Side-chain changes in a minibinder against a DUF177 domain-containing protein

The chemical problem at this site is to cover exposed nonpolar side chains while accommodating the charged groups and free backbone among them. The target is a DUF177 domain-containing protein from an Acholeplasmataceae bacterium, possibly a single domain of it, and the binder is an 85-residue miniprotein. All structures and outcomes here come from computational prediction, and none from an assay.

Target sequence: MKWSLQQLHKHNGKPFSFSGTFNFEKEIENISDILGISEVEVEGIGRNVFEDDFKFDLHIRATLTLEDARTLEPVLYPLDLEVSEVFSTNPDNADAYFVEKNTIDLRPLVWECILLEKPMRIVKEEVTDN

Starting binder sequence: MSEDEELVARARRFFRKLKERVERLVEEAENLDDEFFAELLAWIFRTYFDFVPSFAKNEKQARLVREIFLDFLEEVIEEIFLKYR

Computed backbone of the complex, before any changes:
């Protein structure tokens, strides 16, 4: 799920769909509170919205294996995220994901979304926030 | 645009999203006591440490991200942590 701006402009403003997976097992090696991560499934639609700005609507699904805060045992934590992001060549667009020269790569964005959705603390079902 | 300017822009975006996540965590919390804020602070630092290796490629870039993180952290403490004391 990586394109040059030239490749993206060949869609001629029409939306395009894509799907794929990411493996982040290397990334979690440095993260002590994430014990495991499934293949991360991504489905999405991209389109050109203005000049070199591209909007991506993503559906991200994965399962984290986290550590129970009390028992230290593995706990599965499913992620099901819907994300909409604009990639832009303008670094002053604070709401956009800045495009590294001539290439849009969804991998860093997807990883950042996962990091932001990790819970502060998790315990098994019998101790819920209800 | 230089590589460092790209890094700064992307890091600022990440920390803005992190601030929004912190606001949601505070809004959803049952109890806003010292233990909650201690856990939240620890979670913020852990998230920062998890982010840096995935983006910063050298010590200069790590330092740039750290400076942005420190500005973000000051903002969160003043606007969120101290507000609920």
């Amino acid at each position: 799920m990586k394109w040059s701006l030239q490749q993206l402009h060949k869609h001629n403003g029409k939306p395009f769909s894509f799907s794929g997976t990411f493996n982040f097992e290397k990334e979690i090696e440095n993260i002590s509170d994430i014990l495991g991560i499934s293949e991360v499934e991504v489905e999405g639609i991209g389109r050109n919205v203005f000049e070199d700005d591209f909007k991506f609507d993503l559906h991200i699904r994965a399962t984290l294996t986290l550590e129970d805060a009390r028992t230290l045992e593995p706990v599965l934590y499913p992620l099901d995220l819907e994300v909409s992001e604009v990639f832009s060549t303008n670094p002053d667009n604070a709401d956009a994901y800045f495009v590294e020269k001539n290439t849009i790569d969804l991998r860093p964005l997807v990883w950042e979304c996962i990091l932001l959705e990790k819970p502060m603390r998790i315990v098994k079902e019998e101790v819920t926030d209800n | 645009m230089s590589e460092d300017e790209e890094l700064v822009a992307r890091a600022r975006r990440f920390f803005r999203k992190l601030k929004e996540r912190v606001e949601r965590l505070v809004e959803e919390a049952e109890n806003l006591d010292d233990e909650f804020f201690a856990e939240l602070l620890a979670w913020i630092f852990r998230t920062y440490f998890d982010f840096v290796p995935s983006f910063a490629k050298n010590e200069k870039q790590a330092r740039l991200v750290r400076e942005i993180f420190l500005d973000f952290l000051e903002e969160v403490i003043e606007e969120i942590f101290l507000k609920y004391r």

Initially, the binder's first helix runs past target Tyr97, Phe98, Glu112 and Leu116, while its second meets target Asp33, Leu115, Lys118 and Met120. Each variant is built on the running best, at first the starting design, and compared with it. Every change refers to the binder.

(1) The p.Phe14Ile and p.Phe36Gln variant looks like a large step backward in predicted binding. In the first helix, Phe14 lies against target Glu112 and Leu116, whereas isoleucine reaches only Glu112. In the second, Gln36 trades target Met120 for Ile122, and the binder settles differently. Lost nonpolar coverage at either position could be responsible.

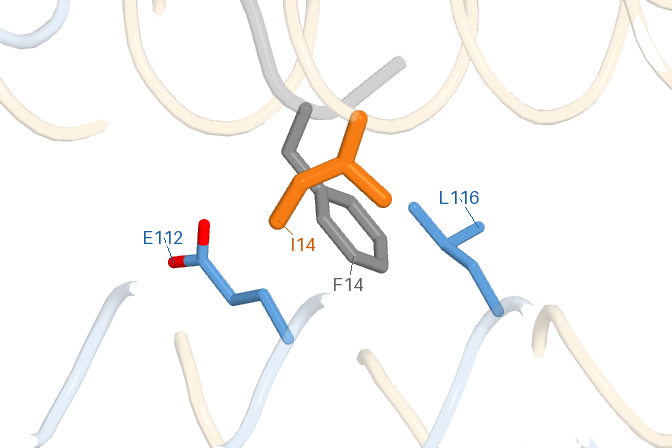
Binder p.Phe14Ile beside target Glu112 and Leu116, with the old side chain gray, the new one orange and target residues blue. Throughout, dashed lines are the polar contacts of just the one model drawn; a bond that most other predictions lack is treated as absent in the text.

(2) With p.Arg21His and p.Glu39Arg, the variant is predicted to bind less strongly than the running best. His21 keeps the first helix's hydrogen bond to the target Leu116 backbone. In the second helix, Arg39 replaces a salt bridge to target Arg121 with a like-charge encounter, a plausible but unisolated cause.

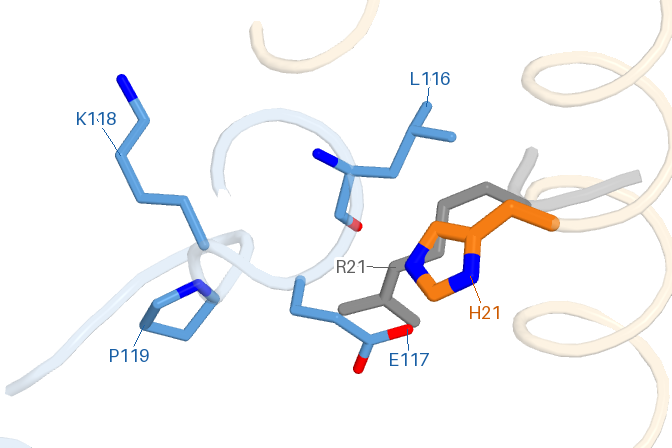
Binder p.Arg21His with target Leu116, Glu117, Lys118 and Pro119.

(3) The p.Phe36Val variant's modelled engagement with the target likely fades. Phenylalanine rests on target Met120, which the shorter valine only grazes, and binder Leu25 also loses that contact. Valine probably leaves the methionine less well covered.

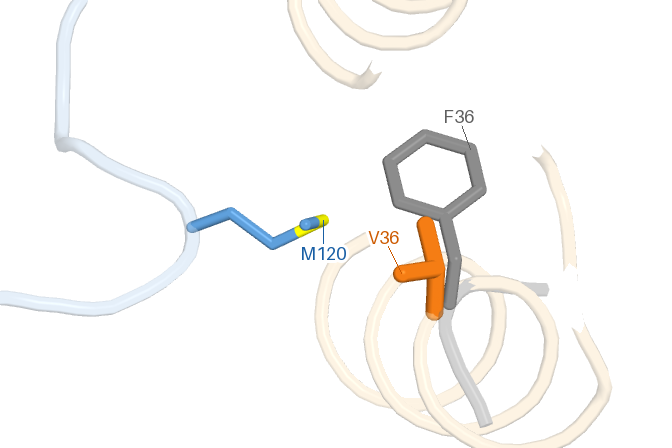
Binder p.Phe36Val with target Met120.

(4) For this binder, p.Arg10Glu is predicted to be binding-neutral. Arg10, in the first helix, lies against target Tyr97 and hydrogen-bonds to it, while glutamate merely brushes target Phe98. Binder Arg13 exchanges its salt bridges for contact with target Ala96. Tolerance of a charge reversal suggests that the Arg10 contacts contribute little here.

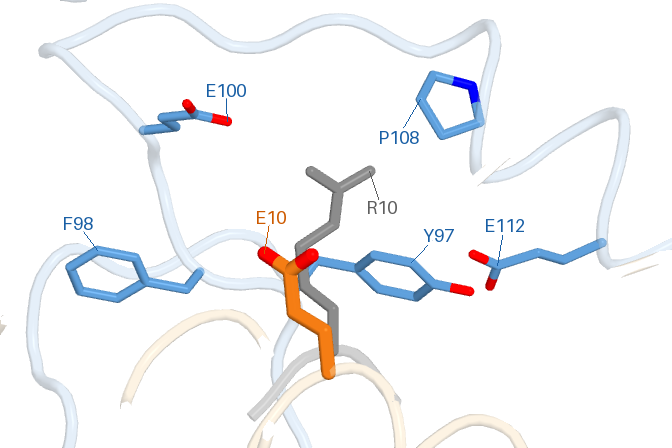
Binder p.Arg10Glu with target Tyr97, Phe98, Glu100 and Glu112.

(5) The p.Arg10Lys change is probably neutral for computed binding. Lysine keeps the positive charge but gives up target Tyr97 and finds no lasting partner. This again suggests that the hydrogen bond from position 10 is dispensable.

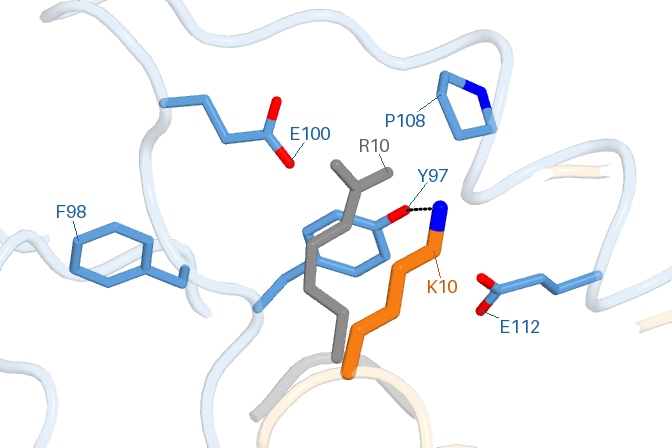
Binder p.Arg10Lys with target Tyr97, Phe98, Glu100 and Glu112.

(6) Together, p.Phe14Arg and p.Leu25Arg are predicted to reduce affinity sharply. Arg14 forms a salt bridge with target Glu112 but abandons Leu116. Arg25, also in the first helix, stays against target Met120 and hydrogen-bonds to the Lys118 backbone. The added polar bonds apparently cannot offset placing charges on nonpolar surface.

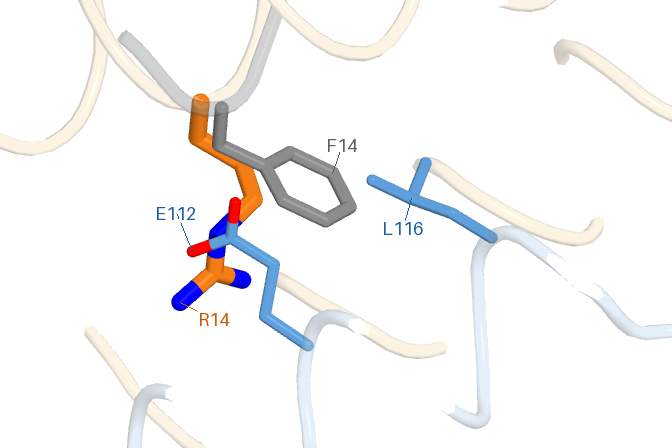
Binder p.Phe14Arg with target Glu112 and Leu116.

(7) The p.Arg13Ala and p.Arg16Glu variant looks like a step backward in the model. In the first helix, Arg13 pairs with target Glu85 and Glu112 and leans on Tyr97, while Arg16 bonds to target Asp95 and the Ala94 backbone. Neither replacement keeps a stable contact, consistent with this acidic stretch favoring long, positive side chains.

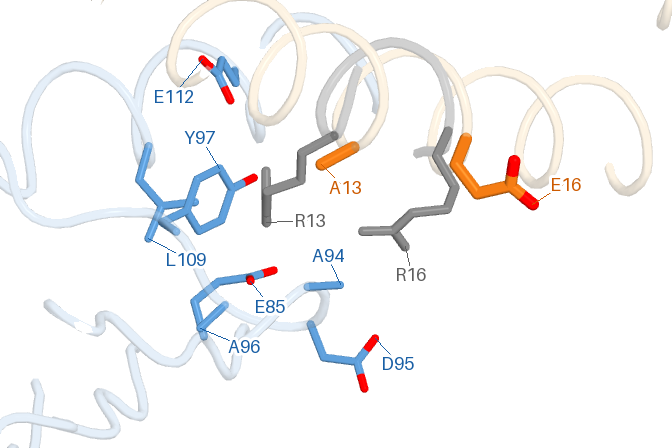
Binder p.Arg13Ala and p.Arg16Glu with target Glu85, Ala94, Asp95, Tyr97 and Glu112.

(8) The variant carrying p.Glu6Arg and p.Leu40Val is expected to bind more weakly than the running best. Arg6, early in the first helix, turns a like-charge approach to target Glu100 into a salt bridge. Val40, in the second, still touches target Met120. However, binder Leu25 loses Met120 and binder Arg13 loses target Glu112, which may outweigh the better charge match.

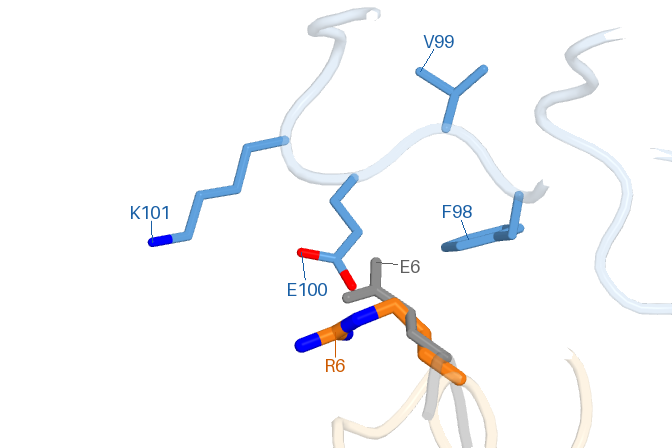
Binder p.Glu6Arg with target Phe98, Glu100 and Lys101.

(9) With p.Leu40Asp, predicted engagement with the target likely intensifies. Aspartate touches target Met120 just as leucine does, so the local contact does not explain the gain. Elsewhere, binder Phe14 extends to target Leu115, binder Arg10 moves from target Tyr97 to Glu112, and binder Arg13 bonds to the target Ala96 backbone. The benefit may be indirect, and this variant becomes the running best.

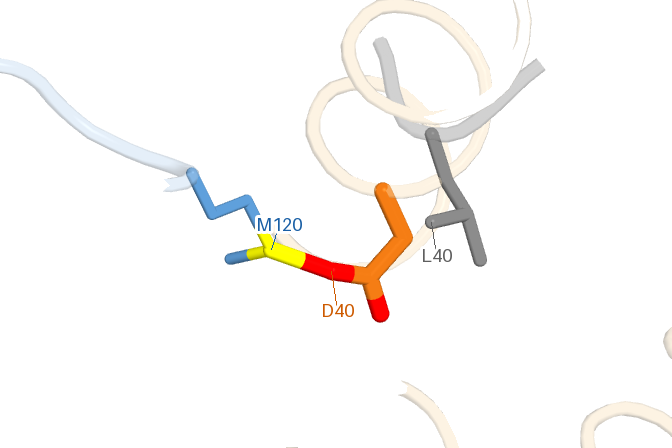
Binder p.Leu40Asp with target Met120.

(10) In the model, combining p.Arg13Leu and p.Trp43Ala hinders binding. Leu13 retains target Tyr97 but has no side-chain donor for the Ala96 backbone. Ala43, in the second helix, still touches target Met120 but loses tryptophan's hydrogen bond to the Lys118 backbone. Either loss could matter, despite a new salt bridge between binder Asp40 and target Arg121.

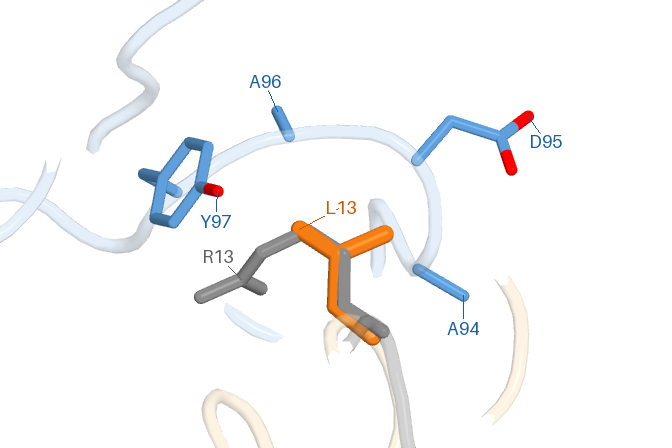
Binder p.Arg13Leu with target Asp95, Ala96 and Tyr97.

(11) The p.Glu6Val and p.Arg46Ala variant is probably a better binder, as computed. Val6 sits against target Phe98 and Glu100, which glutamate only skims in the running best, and removes an acid near an acid. Ala46, in the second helix, surrenders a salt bridge to target Asp33 and a hydrogen bond to the Met120 backbone, while binder Phe55 gains target Pro108. Better nonpolar fit may explain the result, though neither change is isolated. Both are carried forward.

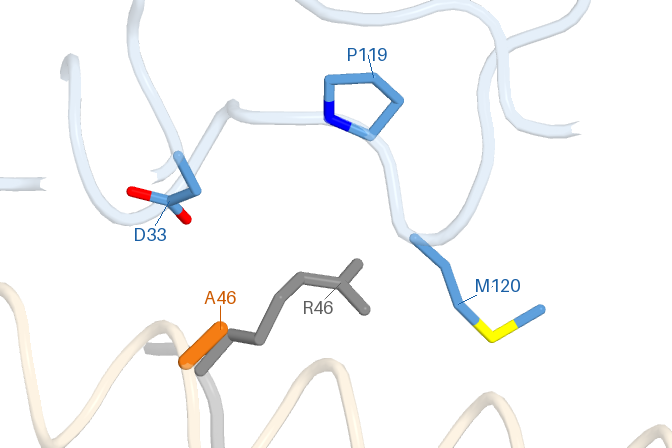
Binder p.Arg46Ala with target Asp33, Pro119 and Met120.

(12) Relative to the running best, p.Ala9Met with p.Phe14Leu is predicted to lower affinity substantially. Met9 reaches from the first helix to target Pro91 and Phe98, where alanine makes no lasting contact. Leu14 holds target Glu112 and Leu116 but loses Leu115. A smaller side chain at position 14 is the likelier liability, although the pairing prevents a firm assignment.

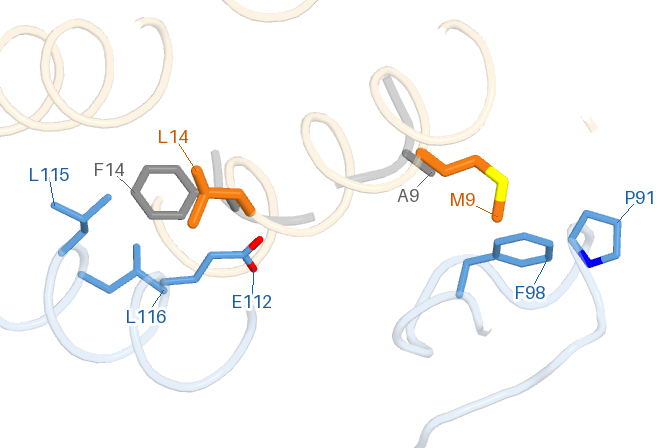
Binder p.Phe14Leu and p.Ala9Met with target Pro91, Phe98, Glu112, Leu115 and Leu116.

(13) The p.Phe14Tyr and p.Arg16His variant looks like a setback for predicted binding. Tyrosine preserves the ring's contacts with target Glu112, Leu115 and Leu116, but the shorter, mostly uncharged His16 loses the salt bridge to target Asp95. That loss could account for the decline, as could a poorly accommodated tyrosine hydroxyl.

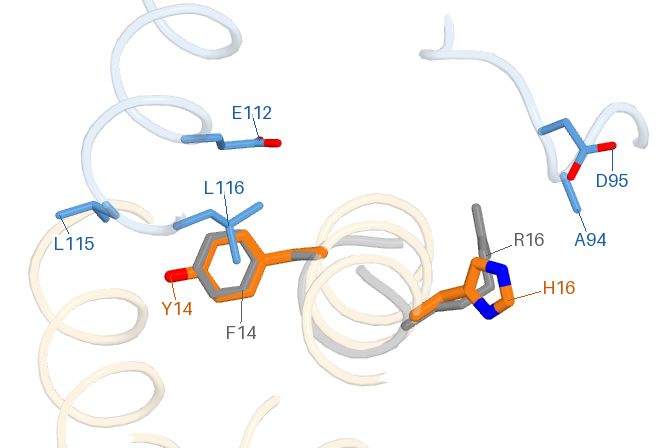
Binder p.Phe14Tyr and p.Arg16His with target Asp95, Glu112, Leu115 and Leu116.

(14) With p.Arg13Ile and p.Asp40Val, modelled binding is weaker than in the running best. Ile13 keeps target Tyr97 but drops the hydrogen bond to the Ala96 backbone, and Val40 remains against target Met120. Nonpolar contact may be an incomplete substitute for arginine, though this variant also removes the favorable Asp40.

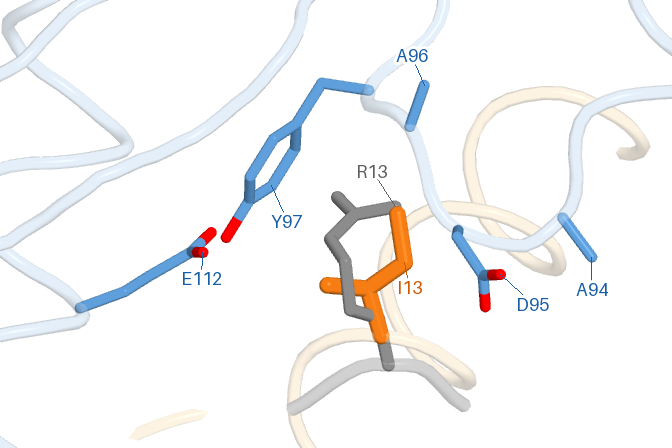
Binder p.Arg13Ile with target Ala96, Tyr97 and Glu112.

(15) For p.Phe14Met with p.Asp50Lys, predicted engagement falls steeply. The model cannot place this variant reliably, so its contacts are unknown. In the running best, second-helix Asp50 touches target Ile31 and Leu115 and pairs with Lys118, despite nearby Asp33. Lysine might repel target Lys118, while methionine removes the ring covering target Leu115 and Leu116.

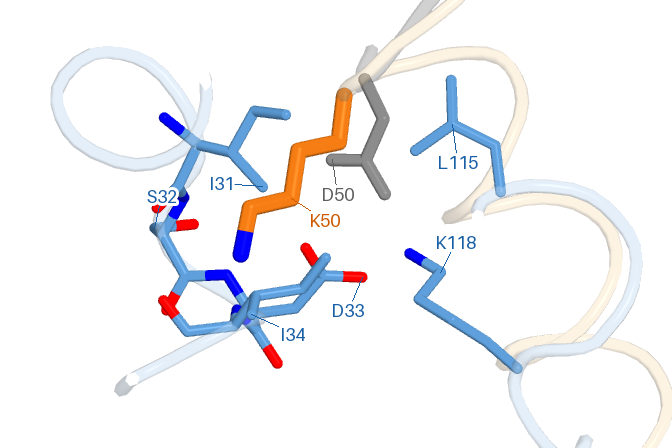
Binder p.Asp50Lys, overlaid on the earlier design's pose, with target Ile31, Asp33, Leu115 and Lys118.

(16) For this binder, p.Arg10Val with p.Arg13Glu is predicted to hinder binding severely. No dependable arrangement emerges. In the running best, Arg10 pairs with target Glu112, and Arg13 meets target Ala96 and Tyr97. Since position 10 tolerates earlier changes, an acid at position 13 facing an acidic surface is the stronger suspect.

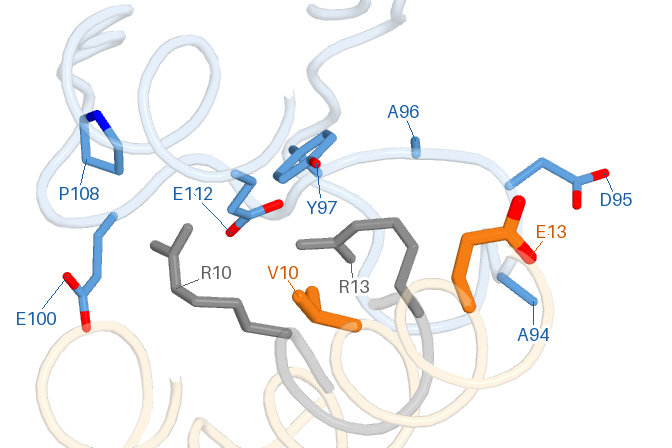
Binder p.Arg13Glu and p.Arg10Val with target Asp95, Ala96, Tyr97 and Glu112.

(17) The p.Met1Phe variant is probably a much worse binder in the model. Met1, in the terminal loop, touches target Pro91 and Phe98, whereas phenylalanine keeps only Pro91. The binder repositions, and its Trp43 leaves target Met120. A rigid ring seems to fit here less well than a flexible chain.

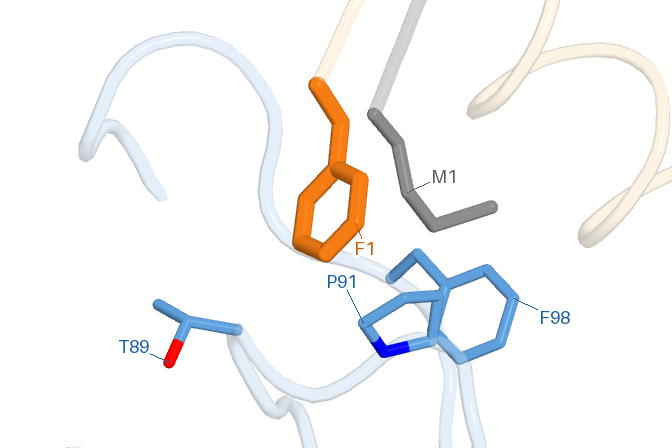
Binder p.Met1Phe with target Thr89, Pro91 and Phe98.

(18) Jointly, p.Arg13Leu and p.Trp43Lys are predicted to reduce affinity greatly. Leu13 touches target Asp95 and Tyr97 without bonding to the Ala96 backbone. Lys43 exchanges the target Lys118 backbone for that of Met120 and lies against Arg121, while binder Phe55 loses target Pro108. Replacing a broad ring with a positive charge beside an arginine may add to the cost.

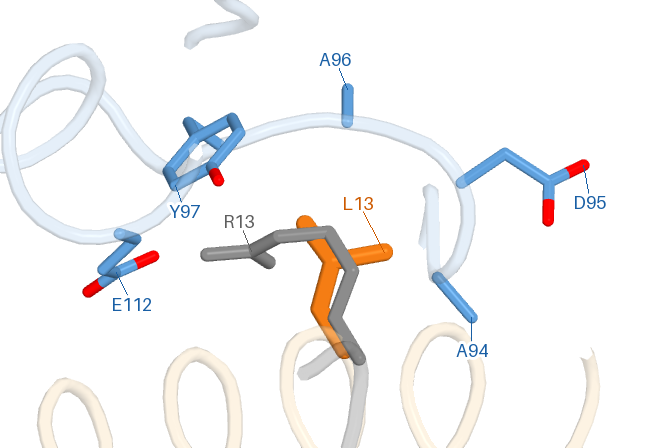
Binder p.Arg13Leu with target Asp95, Ala96 and Tyr97.

(19) The p.Ala9Met and p.Glu39Ala variant looks like an improvement in predicted binding. Met9 again reaches target Pro91 and Phe98, now with binder Phe14 intact. Ala39 gives up the salt bridge to target Arg121 and lightly touches Met120 and Val123, while binder Arg10 returns to target Tyr97. Added nonpolar coverage is a plausible cause, but the credit cannot be divided. Both changes are kept.

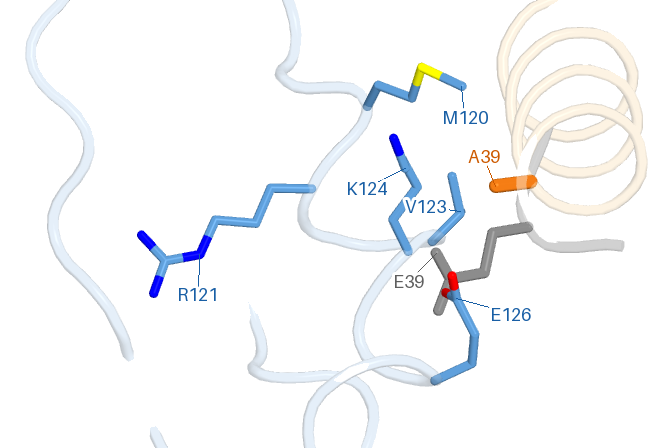
Binder p.Glu39Ala with target Met120, Arg121 and Val123.

The best design overall is this last variant, combining p.Glu6Val, p.Ala9Met, p.Glu39Ala, p.Leu40Asp and p.Arg46Ala. It is predicted to bind far better than the starting design, with a confidently modelled interface.

Final binder sequence: MSEDEVLVMRARRFFRKLKERVERLVEEAENLDDEFFAADLAWIFATYFDFVPSFAKNEKQARLVREIFLDFLEEVIEEIFLKYR

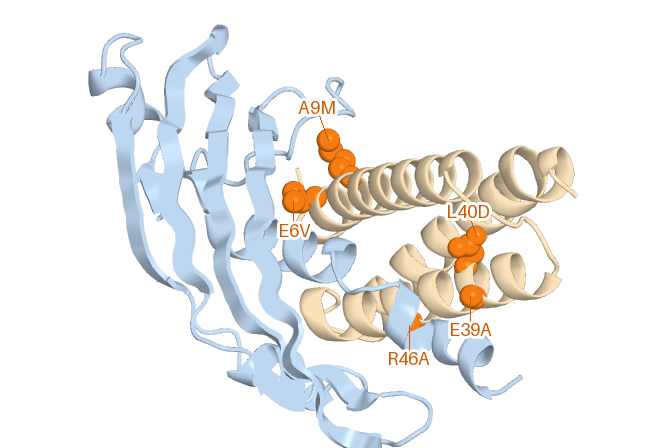
The final complex, with the target pale blue, the binder pale orange and side chains differing from the start as orange spheres.

The predictions favor nonpolar coverage flanked by well-placed polar bonds. Binder Phe14 spans target Glu112, Leu115 and Leu116, and every variant replacing it fares worse, though always alongside another change. Target Pro91 and Phe98 appear to suit the aliphatic cluster of binder Met1, Val6 and Met9. Binder Arg13 and Arg16 supply charge and hydrogen bonds to target Glu85 and the loop around Asp95. Near target Lys118 and Met120, the favored binder residues are Phe36, Asp40, Trp43 and Asp50.

Binder position 10 is more permissive, and the salt bridges from positions 39 and 46 can be given up in the combinations tried. The predictions argue against phenylalanine at binder position 1, shrinking position 36, and nonpolar or acidic residues at position 13. Positive charges facing target Lys118 or Arg121 also look unfavorable, and a new salt bridge alone is no assurance of better predicted binding.